Researcher: The target is acyl carrier protein from Actinomycetes.

Target sequence: MNQAVNQVVISDKVVAVIAGMFETSPDLLEWDMRLVDDLGLDSTSALELLMRIEDETGIEFDDDTLEQRHFETVGSLVGYTLDQLKG

Starting binder sequence: SEEEVYRTVKAALTQRHIKEVNRQIGEDPGSQELRAELRRLLSDLKEVAPVQAEIVEKEVAEENGAAAANN

Here is the predicted structure of the unmutated complex.
């Protein structure tokens, strides 16, 4: 129960960070939106995005588990963040 | 592109990991495990950002030399 609540909190924080960076509403973000092609993520903004996610969630991203596929969509980035929580 | 995004973030996280391992080496200079980890991380950085890896490798060597001198 606490783990499921923590996952919802973390997911909501990641979505809120993405929405804030791309000047949109969390309600308008969809799981299958593409970070690069739909939202305009680039190399500079990606660093800022990840650092904001780490700051808001307390989760540290790990160079050994991060893959290119985690930057495909909103959902893949949220999923990666949640996987780090379980680790 | 997604690849450029990935390589940039991967390089930054690897550099952060290198800094932490190098800090730990300063606290335990004889650890062969930490030094092996450092070599692995420098190799990983060279794969994604070879120019940055050269800069970081030189910085690490200077810091480790300074730590040894302060012993």
């Amino acid at each position: 129960m606490n783990q499921a609540v923590n996952q919802v909190v973390i997911s909501d924080k990641v979505v809120a960070v993405i929405a804030g960076m791309f000047e949109t509403s969390p309600d308008l973000l969809e799981w299958d939106m593409r970070l690069v092609d739909d939202l305009g993520l680039d190399s500079t903004s990606a660093l800022e995005l990840l650092m904001r996610i780490e700051d808001e969630t307390g989760i540290e991203f790990d160079d050994d588990t991060l893959e290119q596929r985690h930057f495909e969509t909103v959902g893949s980035l949220v999923g990666y963040t949640l996987d780090q929580l379980k680790g | 592109s997604e690849e450029e995004v990935y390589r940039t973030v991967k390089a930054a996280l690897t550099q952060r990991h290198i800094k932490e391992v190098n800090r730990q080496i300063g606290e335990d200079p004889g650890s062969q495990e930490l030094r092996a980890e450092l070599r692995r991380l420098l190799s990983d950085l060279k794969e994604v950002a070879p120019v940055q890896a050269e800069i970081v490798e030189k910085e690490v060597a200077e810091e480790n030399g300074a730590a040894a001198a302060n012993n």

Every structure and binding outcome here comes from computation, not experiment.

The first candidate makes E2D, L13S and R16E in the binder's first helix. Glu2 pairs with target Arg34 and rests against Val36 and Glu72. Leu13 touches target Phe61 and Asp63, while Arg16 forms a salt bridge with target Glu54 and a hydrogen bond to the Phe61 backbone. By your estimate, is binding strengthened, weakened or preserved?

Modeller: Weakened, by this estimate. Asp2 keeps only target Val36, and Glu16 has no lasting contact, although Ser13 hydrogen-bonds to the target backbone. Losing salt bridges while adding acid near an acidic surface probably hurts. The starting design stays the parent, the best so far.

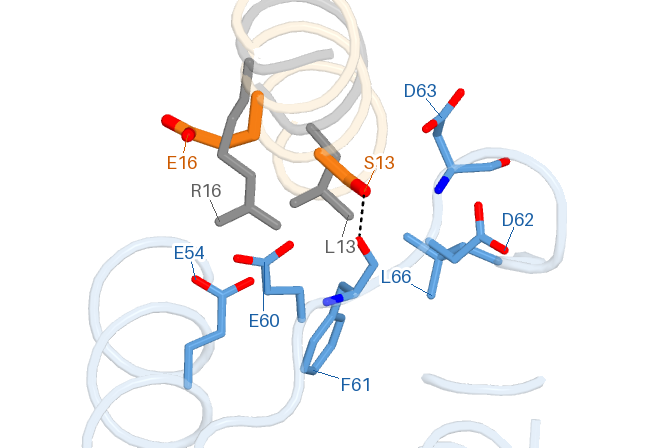
L13S and R16E near target Glu54, Phe61 and Asp63, with old side chains gray, new ones orange and target residues blue. Each close-up shows one of several predicted models, with close polar atoms joined by dashes; the description keeps to bonds found in a majority of the models.

Researcher: Next come S1W, V9Y and K10N. Binder Ser1 grazes target Val36, Val9 sits against target Ala46, Leu50, Leu66 and Phe71, and Lys10 hydrogen-bonds to the target's Asp63 backbone. Does this variant enhance predicted binding?

Modeller: No, it greatly reduces it. No reliable bound arrangement emerges, so there are no new contacts to read. Tyrosine may be too large for the hydrophobic patch that valine occupies, but the other changes could contribute.

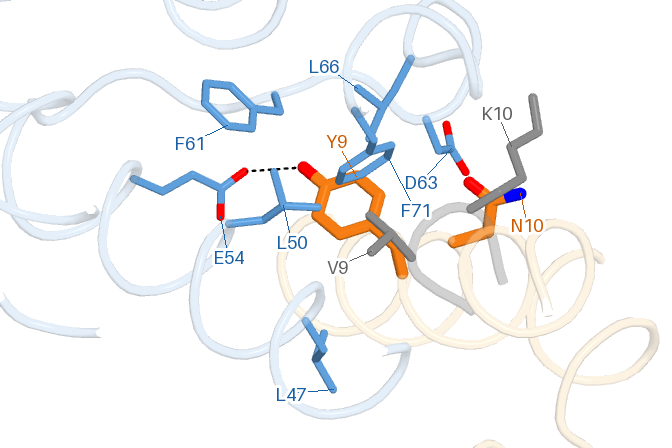
V9Y and K10N near target Leu50, Asp63, Leu66 and Phe71.

Researcher: Consider E4D, R16H and H17N. Binder Glu4 brushes target Ser43, Arg16 holds target Glu54 and Phe61, and His17 hydrogen-bonds to target Asp63. These changes would impair recognition. True?

Modeller: True, as predicted. Asn17 preserves its hydrogen bond and Asp4 gains a backbone one to target Ser43, but His16 makes no stable contact. Histidine is shorter than arginine and mostly neutral, so the missing salt bridge is a plausible cause.

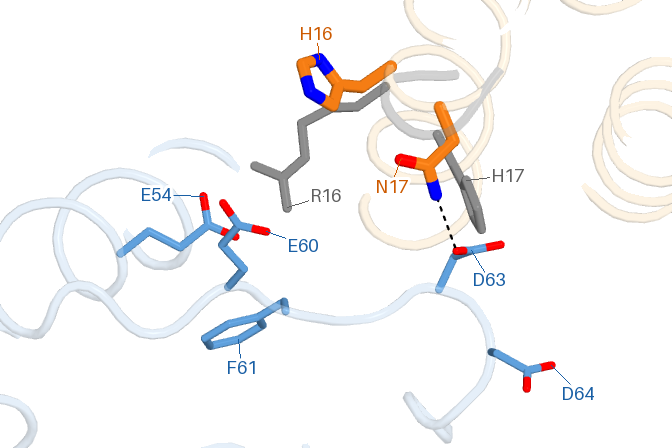
H17N and R16H near target Glu54, Phe61 and Asp63.

Researcher: V9M and L13F enlarge the binder residues facing the target's hydrophobic patch and Phe61, and R16H again replaces the partner of target Glu54. How well does this candidate bind?

Modeller: Less well than the parent, the prediction says. Met9 trades target Leu66 for Leu47, Phe13 adds target Leu47 and Leu50, and His16 only skims target Met51. The extra hydrophobic contact apparently cannot replace arginine's polar bonds, or the added bulk is itself a burden.

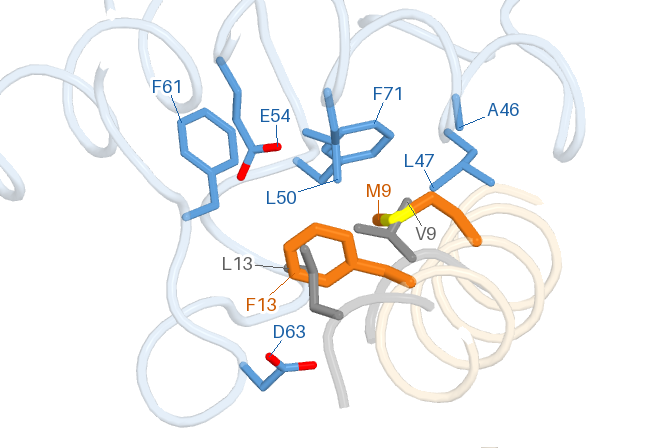
V9M and L13F near target Leu47, Leu50, Phe61 and Phe71.

Researcher: What is your estimate for E3T, E4Q and H17E? Binder Glu3 and Glu4 lightly touch target Gln68 and Ser43 respectively, and His17 bonds to target Asp63.

Modeller: Binding weakens, by this estimate. Thr3 gains a hydrogen bond to target Gln68 and Gln4 remains peripheral, but Glu17 puts a negative charge beside target Asp63. Exchanging a hydrogen bond for repulsion is the likeliest cost.

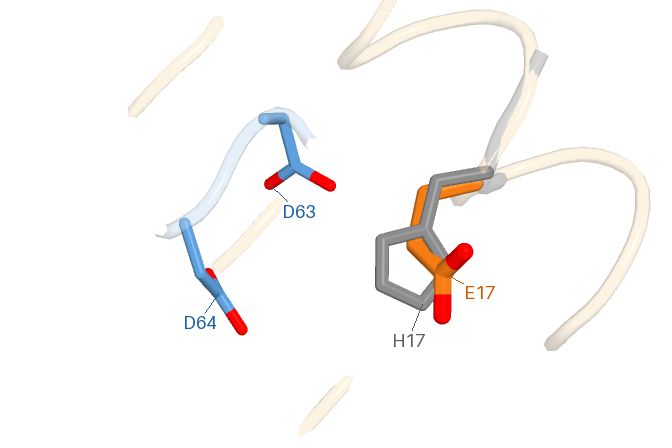
H17E near target Asp63 and Asp64.

Researcher: Take V5I, V9P and D44E. Binder Val5 contacts target Leu41, Asp42, Ala46 and Phe71, with Val9 one helical turn along. Asp44, in the binder's second helix, lies near the target's similarly charged Asp63 and Asp64. Is predicted binding enhanced?

Modeller: No, it is essentially unaltered, and the parent stays. Ile5 swaps target Ala46 for Ser43, Pro9 swaps target Leu66 for Leu47, and Glu44 keeps the charge clash. Proline usually strains a helix, but its compact, nonpolar ring may suit this spot.

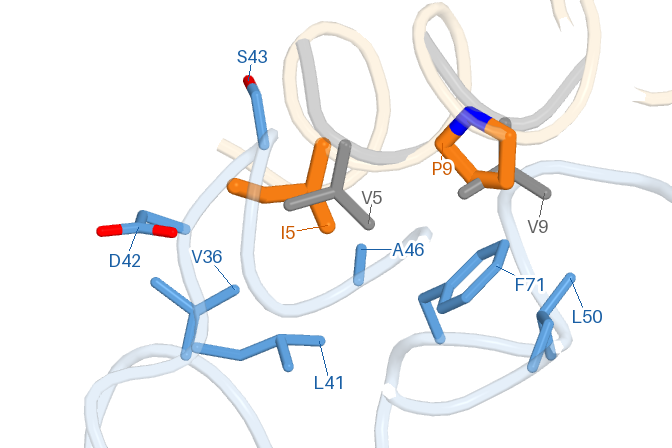
V5I and V9P near target Leu41, Ala46, Leu50 and Phe71.

Researcher: V9T alone gives a hydroxyl to the binder residue lying on target Ala46, Leu50, Leu66 and Phe71. That would impair recognition. True?

Modeller: Not true; predicted recognition stays steady, and the parent keeps valine. Thr9 loses target Ala46 but retains the rest. Threonine is shaped much like valine, suggesting that size matters more here than strict hydrophobicity.

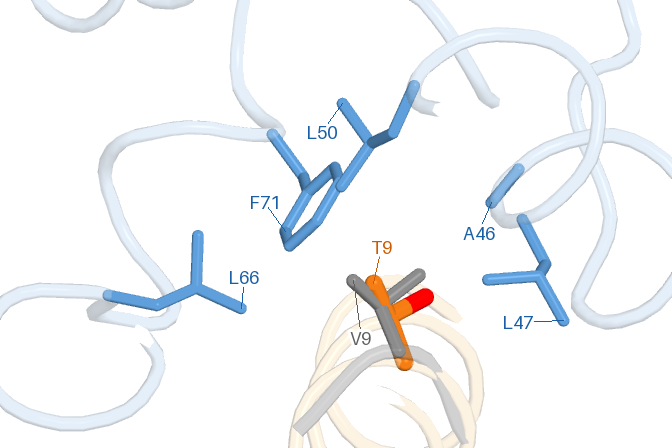
V9T near target Ala46, Leu50, Leu66 and Phe71.

Researcher: Binder Glu2 bridges to target Arg34 and touches Val36, while sitting close to the target's acidic Glu72. After E2L, how well does the binder bind?

Modeller: Better than before, according to the prediction, so this becomes the parent. Leu2 gives up the salt bridge but nestles against target Val36, Gln68, Phe71 and Glu72. Broader packing and relief from repulsion seem to be worth more than the charge pair.

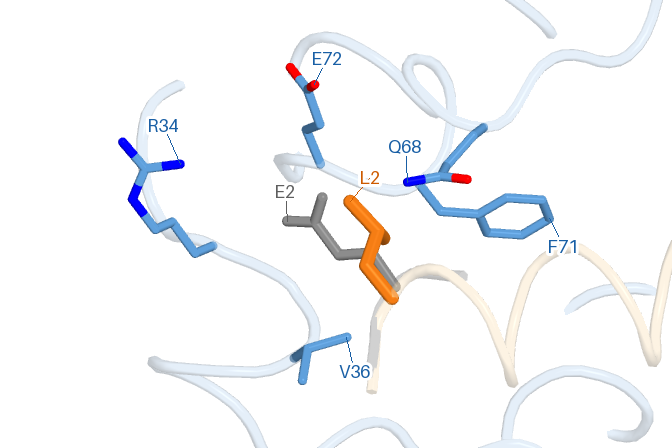
E2L near target Arg34, Val36, Gln68, Phe71 and Glu72.

Researcher: Now L2F, Y6E and R16F. Binder Leu2 has the contacts just described, Tyr6 lies across target Leu66, Glu67, Gln68 and Phe71, and Arg16 pairs with both Glu54 and Glu60 on the target in this parent. Stronger, weaker or preserved?

Modeller: Much weaker, by this estimate, with no dependable placement of the binder. Removing tyrosine's ring and arginine's charge could loosen both ends of the binding surface, though the damage cannot be assigned to any one change.

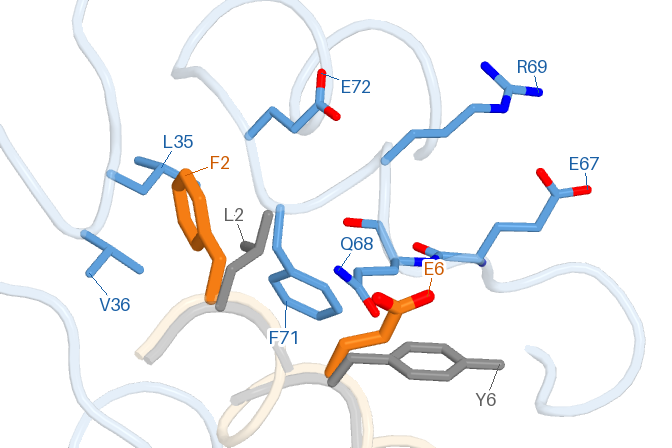
L2F and Y6E, laid onto the earlier design's pose, near target Val36, Glu67, Gln68 and Phe71.

Researcher: Y6V, T8W and V9L alter the binder's tyrosine on target Leu66 through Gln68, its threonine on target Ser43 and Leu47, and its valine in the hydrophobic patch. Do they enhance predicted binding?

Modeller: No, they reduce it. Val6 loses target Leu66 and Glu67, Trp8 keeps only target Ser43, and Leu9 trades target Leu66 for Leu47. Binder Val5 also loses much of its packing, so the redistributed bulk may seat the helix less snugly.

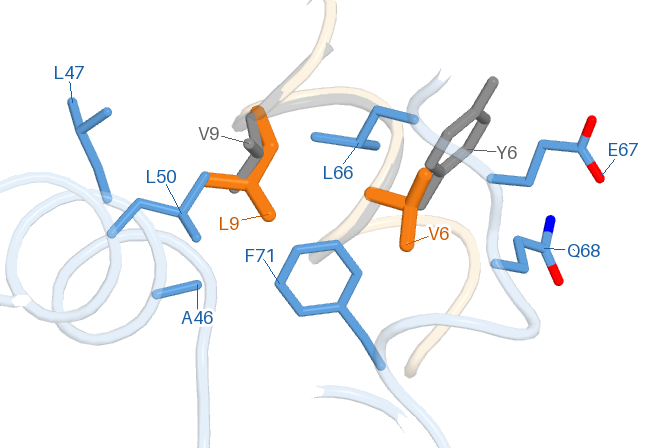
V9L and Y6V near target Leu50, Leu66, Gln68 and Phe71.

Researcher: Binder Lys10 hydrogen-bonds to the backbone of target Asp63. K10H would impair recognition. True?

Modeller: True, in the prediction. Yet His10 keeps that bond and packs against the same residue, and binder Tyr6 gains a bond to the target's Leu66 backbone. The contacts do not explain the decline; perhaps lysine's positive charge helps near this acidic loop.

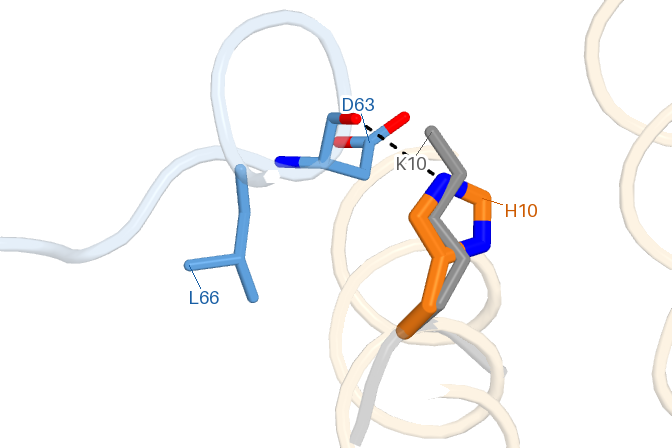
K10H near target Asp63 and Leu66.

Researcher: Binder Ala12 just reaches target Leu47, while Glu59 in the third helix and Ala68 in the tail have no consistent target contact. After A12V, E59Q and A68I, how is binding?

Modeller: Predicted to be better, and all these changes pass into the new parent. Val12 settles onto target Leu47 and binder Thr8 hydrogen-bonds to target Ser43, although Val9 loses target Leu50. Gln59 and Ile68 stay off the interface. Valine filling a gap is a reasonable explanation, but it is not isolated.

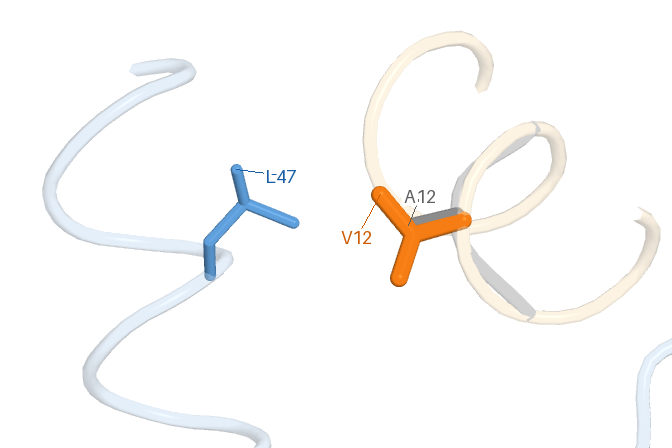
A12V beside target Leu47.

Researcher: What do you estimate for E3K, R16M and R40Y? Binder Glu3 skims target Gln68, Arg16 pairs with target Glu54, and Arg40, in the second helix, pairs with target Asp64.

Modeller: Weaker binding, by this estimate. Lys3 remains marginal, and neither Met16 nor Tyr40 holds on to the target. Methionine is long and flexible but uncharged, so the lost salt bridges are the probable cause.

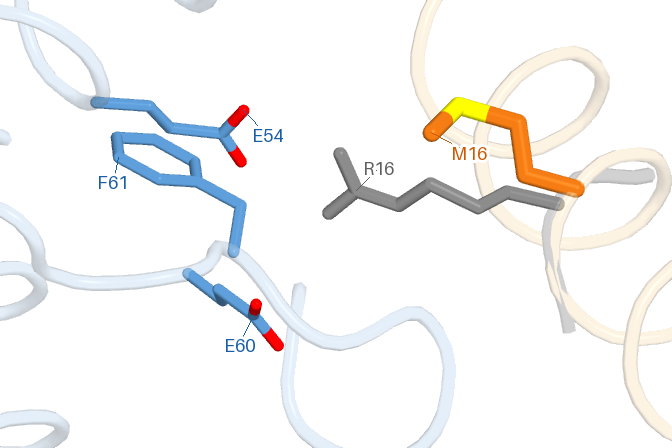
R16M near target Glu54, Glu60 and Phe61.

Researcher: L2E restores glutamate where the binder's leucine meets target Val36, Gln68, Phe71 and Glu72. It comes with G26A and Q59L, at binder positions away from the target. Is predicted binding enhanced?

Modeller: No, it is reduced. Glu2 recovers its bridge to target Arg34, but loses Gln68 and Phe71 and again faces the charge of Glu72. Ala26 and Leu59 make no lasting contact. This agrees with the earlier preference for leucine at position 2.

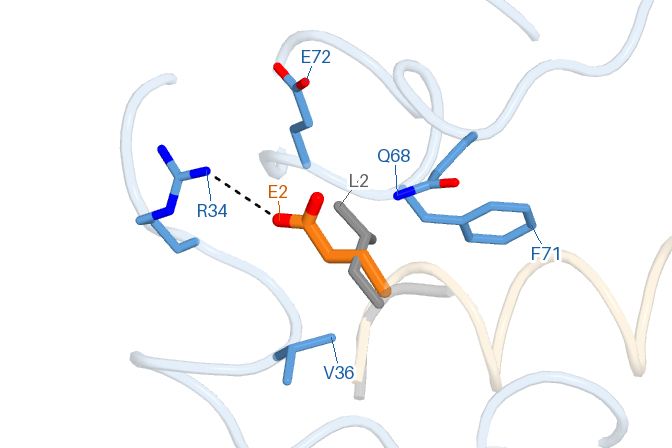
L2E near target Arg34, Val36, Phe71 and Glu72.

Researcher: E27A, N64F and A69L fall in the binder's first helix, third helix and tail, all without regular target contact. They would impair recognition. True?

Modeller: Not true; predicted recognition improves, making this the parent. The new side chains also stay clear of the target, while binder Tyr6 gains a hydrogen bond to the target's Leu66 backbone. Any effect is presumably indirect, and the contacts do not reveal which change matters.

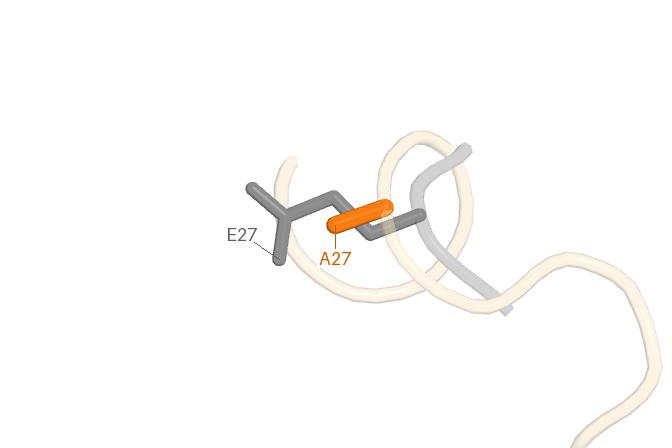
E27A, with no target residue close enough to be drawn.

Researcher: Binder Tyr6 now combines that hydrogen bond with packing on target Leu66, Glu67, Gln68 and Phe71. After Y6W, how well does it bind?

Modeller: Less well, by prediction. Trp6 loses both the bond and the packing with target Leu66, while keeping the other contacts. Tyrosine's particular shape and hydroxyl appear to fit this loop better than a larger ring does.

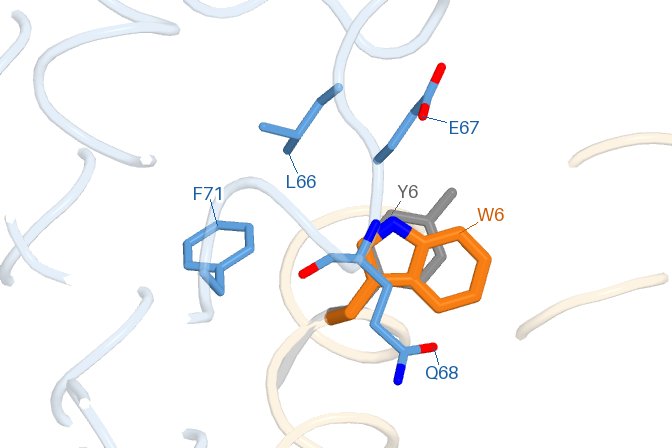
Y6W near target Leu66, Glu67, Gln68 and Phe71.

Researcher: Consider E4Q, Y6L and K10Q. Binder Glu4 makes a backbone hydrogen bond to target Ser43, Tyr6 spans target Leu66 to Phe71, and Lys10 bonds to the target's Asp63 backbone. Is binding strengthened, weakened or preserved?

Modeller: Weakened, by this estimate. Gln4 keeps its bond and Gln10 adds one to the target's Leu66 backbone, but Leu6 loses tyrosine's hydrogen bond and its contact with target Phe71. The missing ring and lysine's missing charge could both contribute.

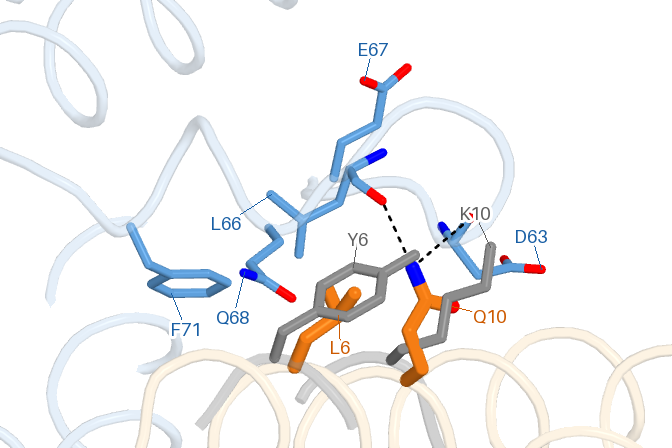
Y6L and K10Q near target Asp63, Leu66, Gln68 and Phe71.

Researcher: Which design comes out best overall?

Modeller: The parent carrying E2L, A12V, E27A, E59Q, N64F, A68I and A69L. It is predicted to bind far better than the start, with a confidently modelled interface.

Final binder sequence: SLEEVYRTVKAVLTQRHIKEVNRQIGADPGSQELRAELRRLLSDLKEVAPVQAEIVEKQVAEEFGAAILNN

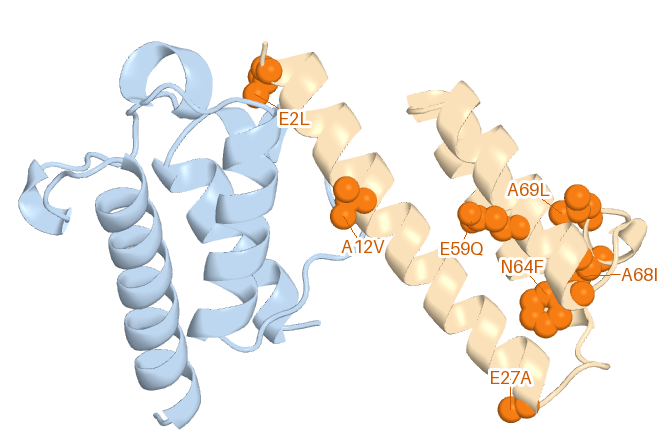
The whole final complex, with the target pale blue, the binder pale orange and side chains that differ from the start as orange spheres.

Researcher: What does this target want from a binder?

Modeller: The predictions favor a first helix with a closely fitted nonpolar face. Binder Leu2, Val5 and Tyr6 gather around target Phe71, with leucine preferred over glutamate at position 2 and tyrosine over tryptophan at 6. Position 9 suits a compact residue such as valine or threonine. Binder Thr8 and Val12 cover target Leu47, and Leu13 meets target Leu50 and Phe61.

Beside that face, they favor basic or hydrogen-bonding side chains: binder Lys10 and His17 at target Asp63, Arg16 at target Glu54, and Arg40 at target Asp64. Every candidate replacing Arg16 fares worse, though always with other changes alongside. The predictions argue against new negative charges facing these target residues, extra bulk at position 9, and giving up Tyr6.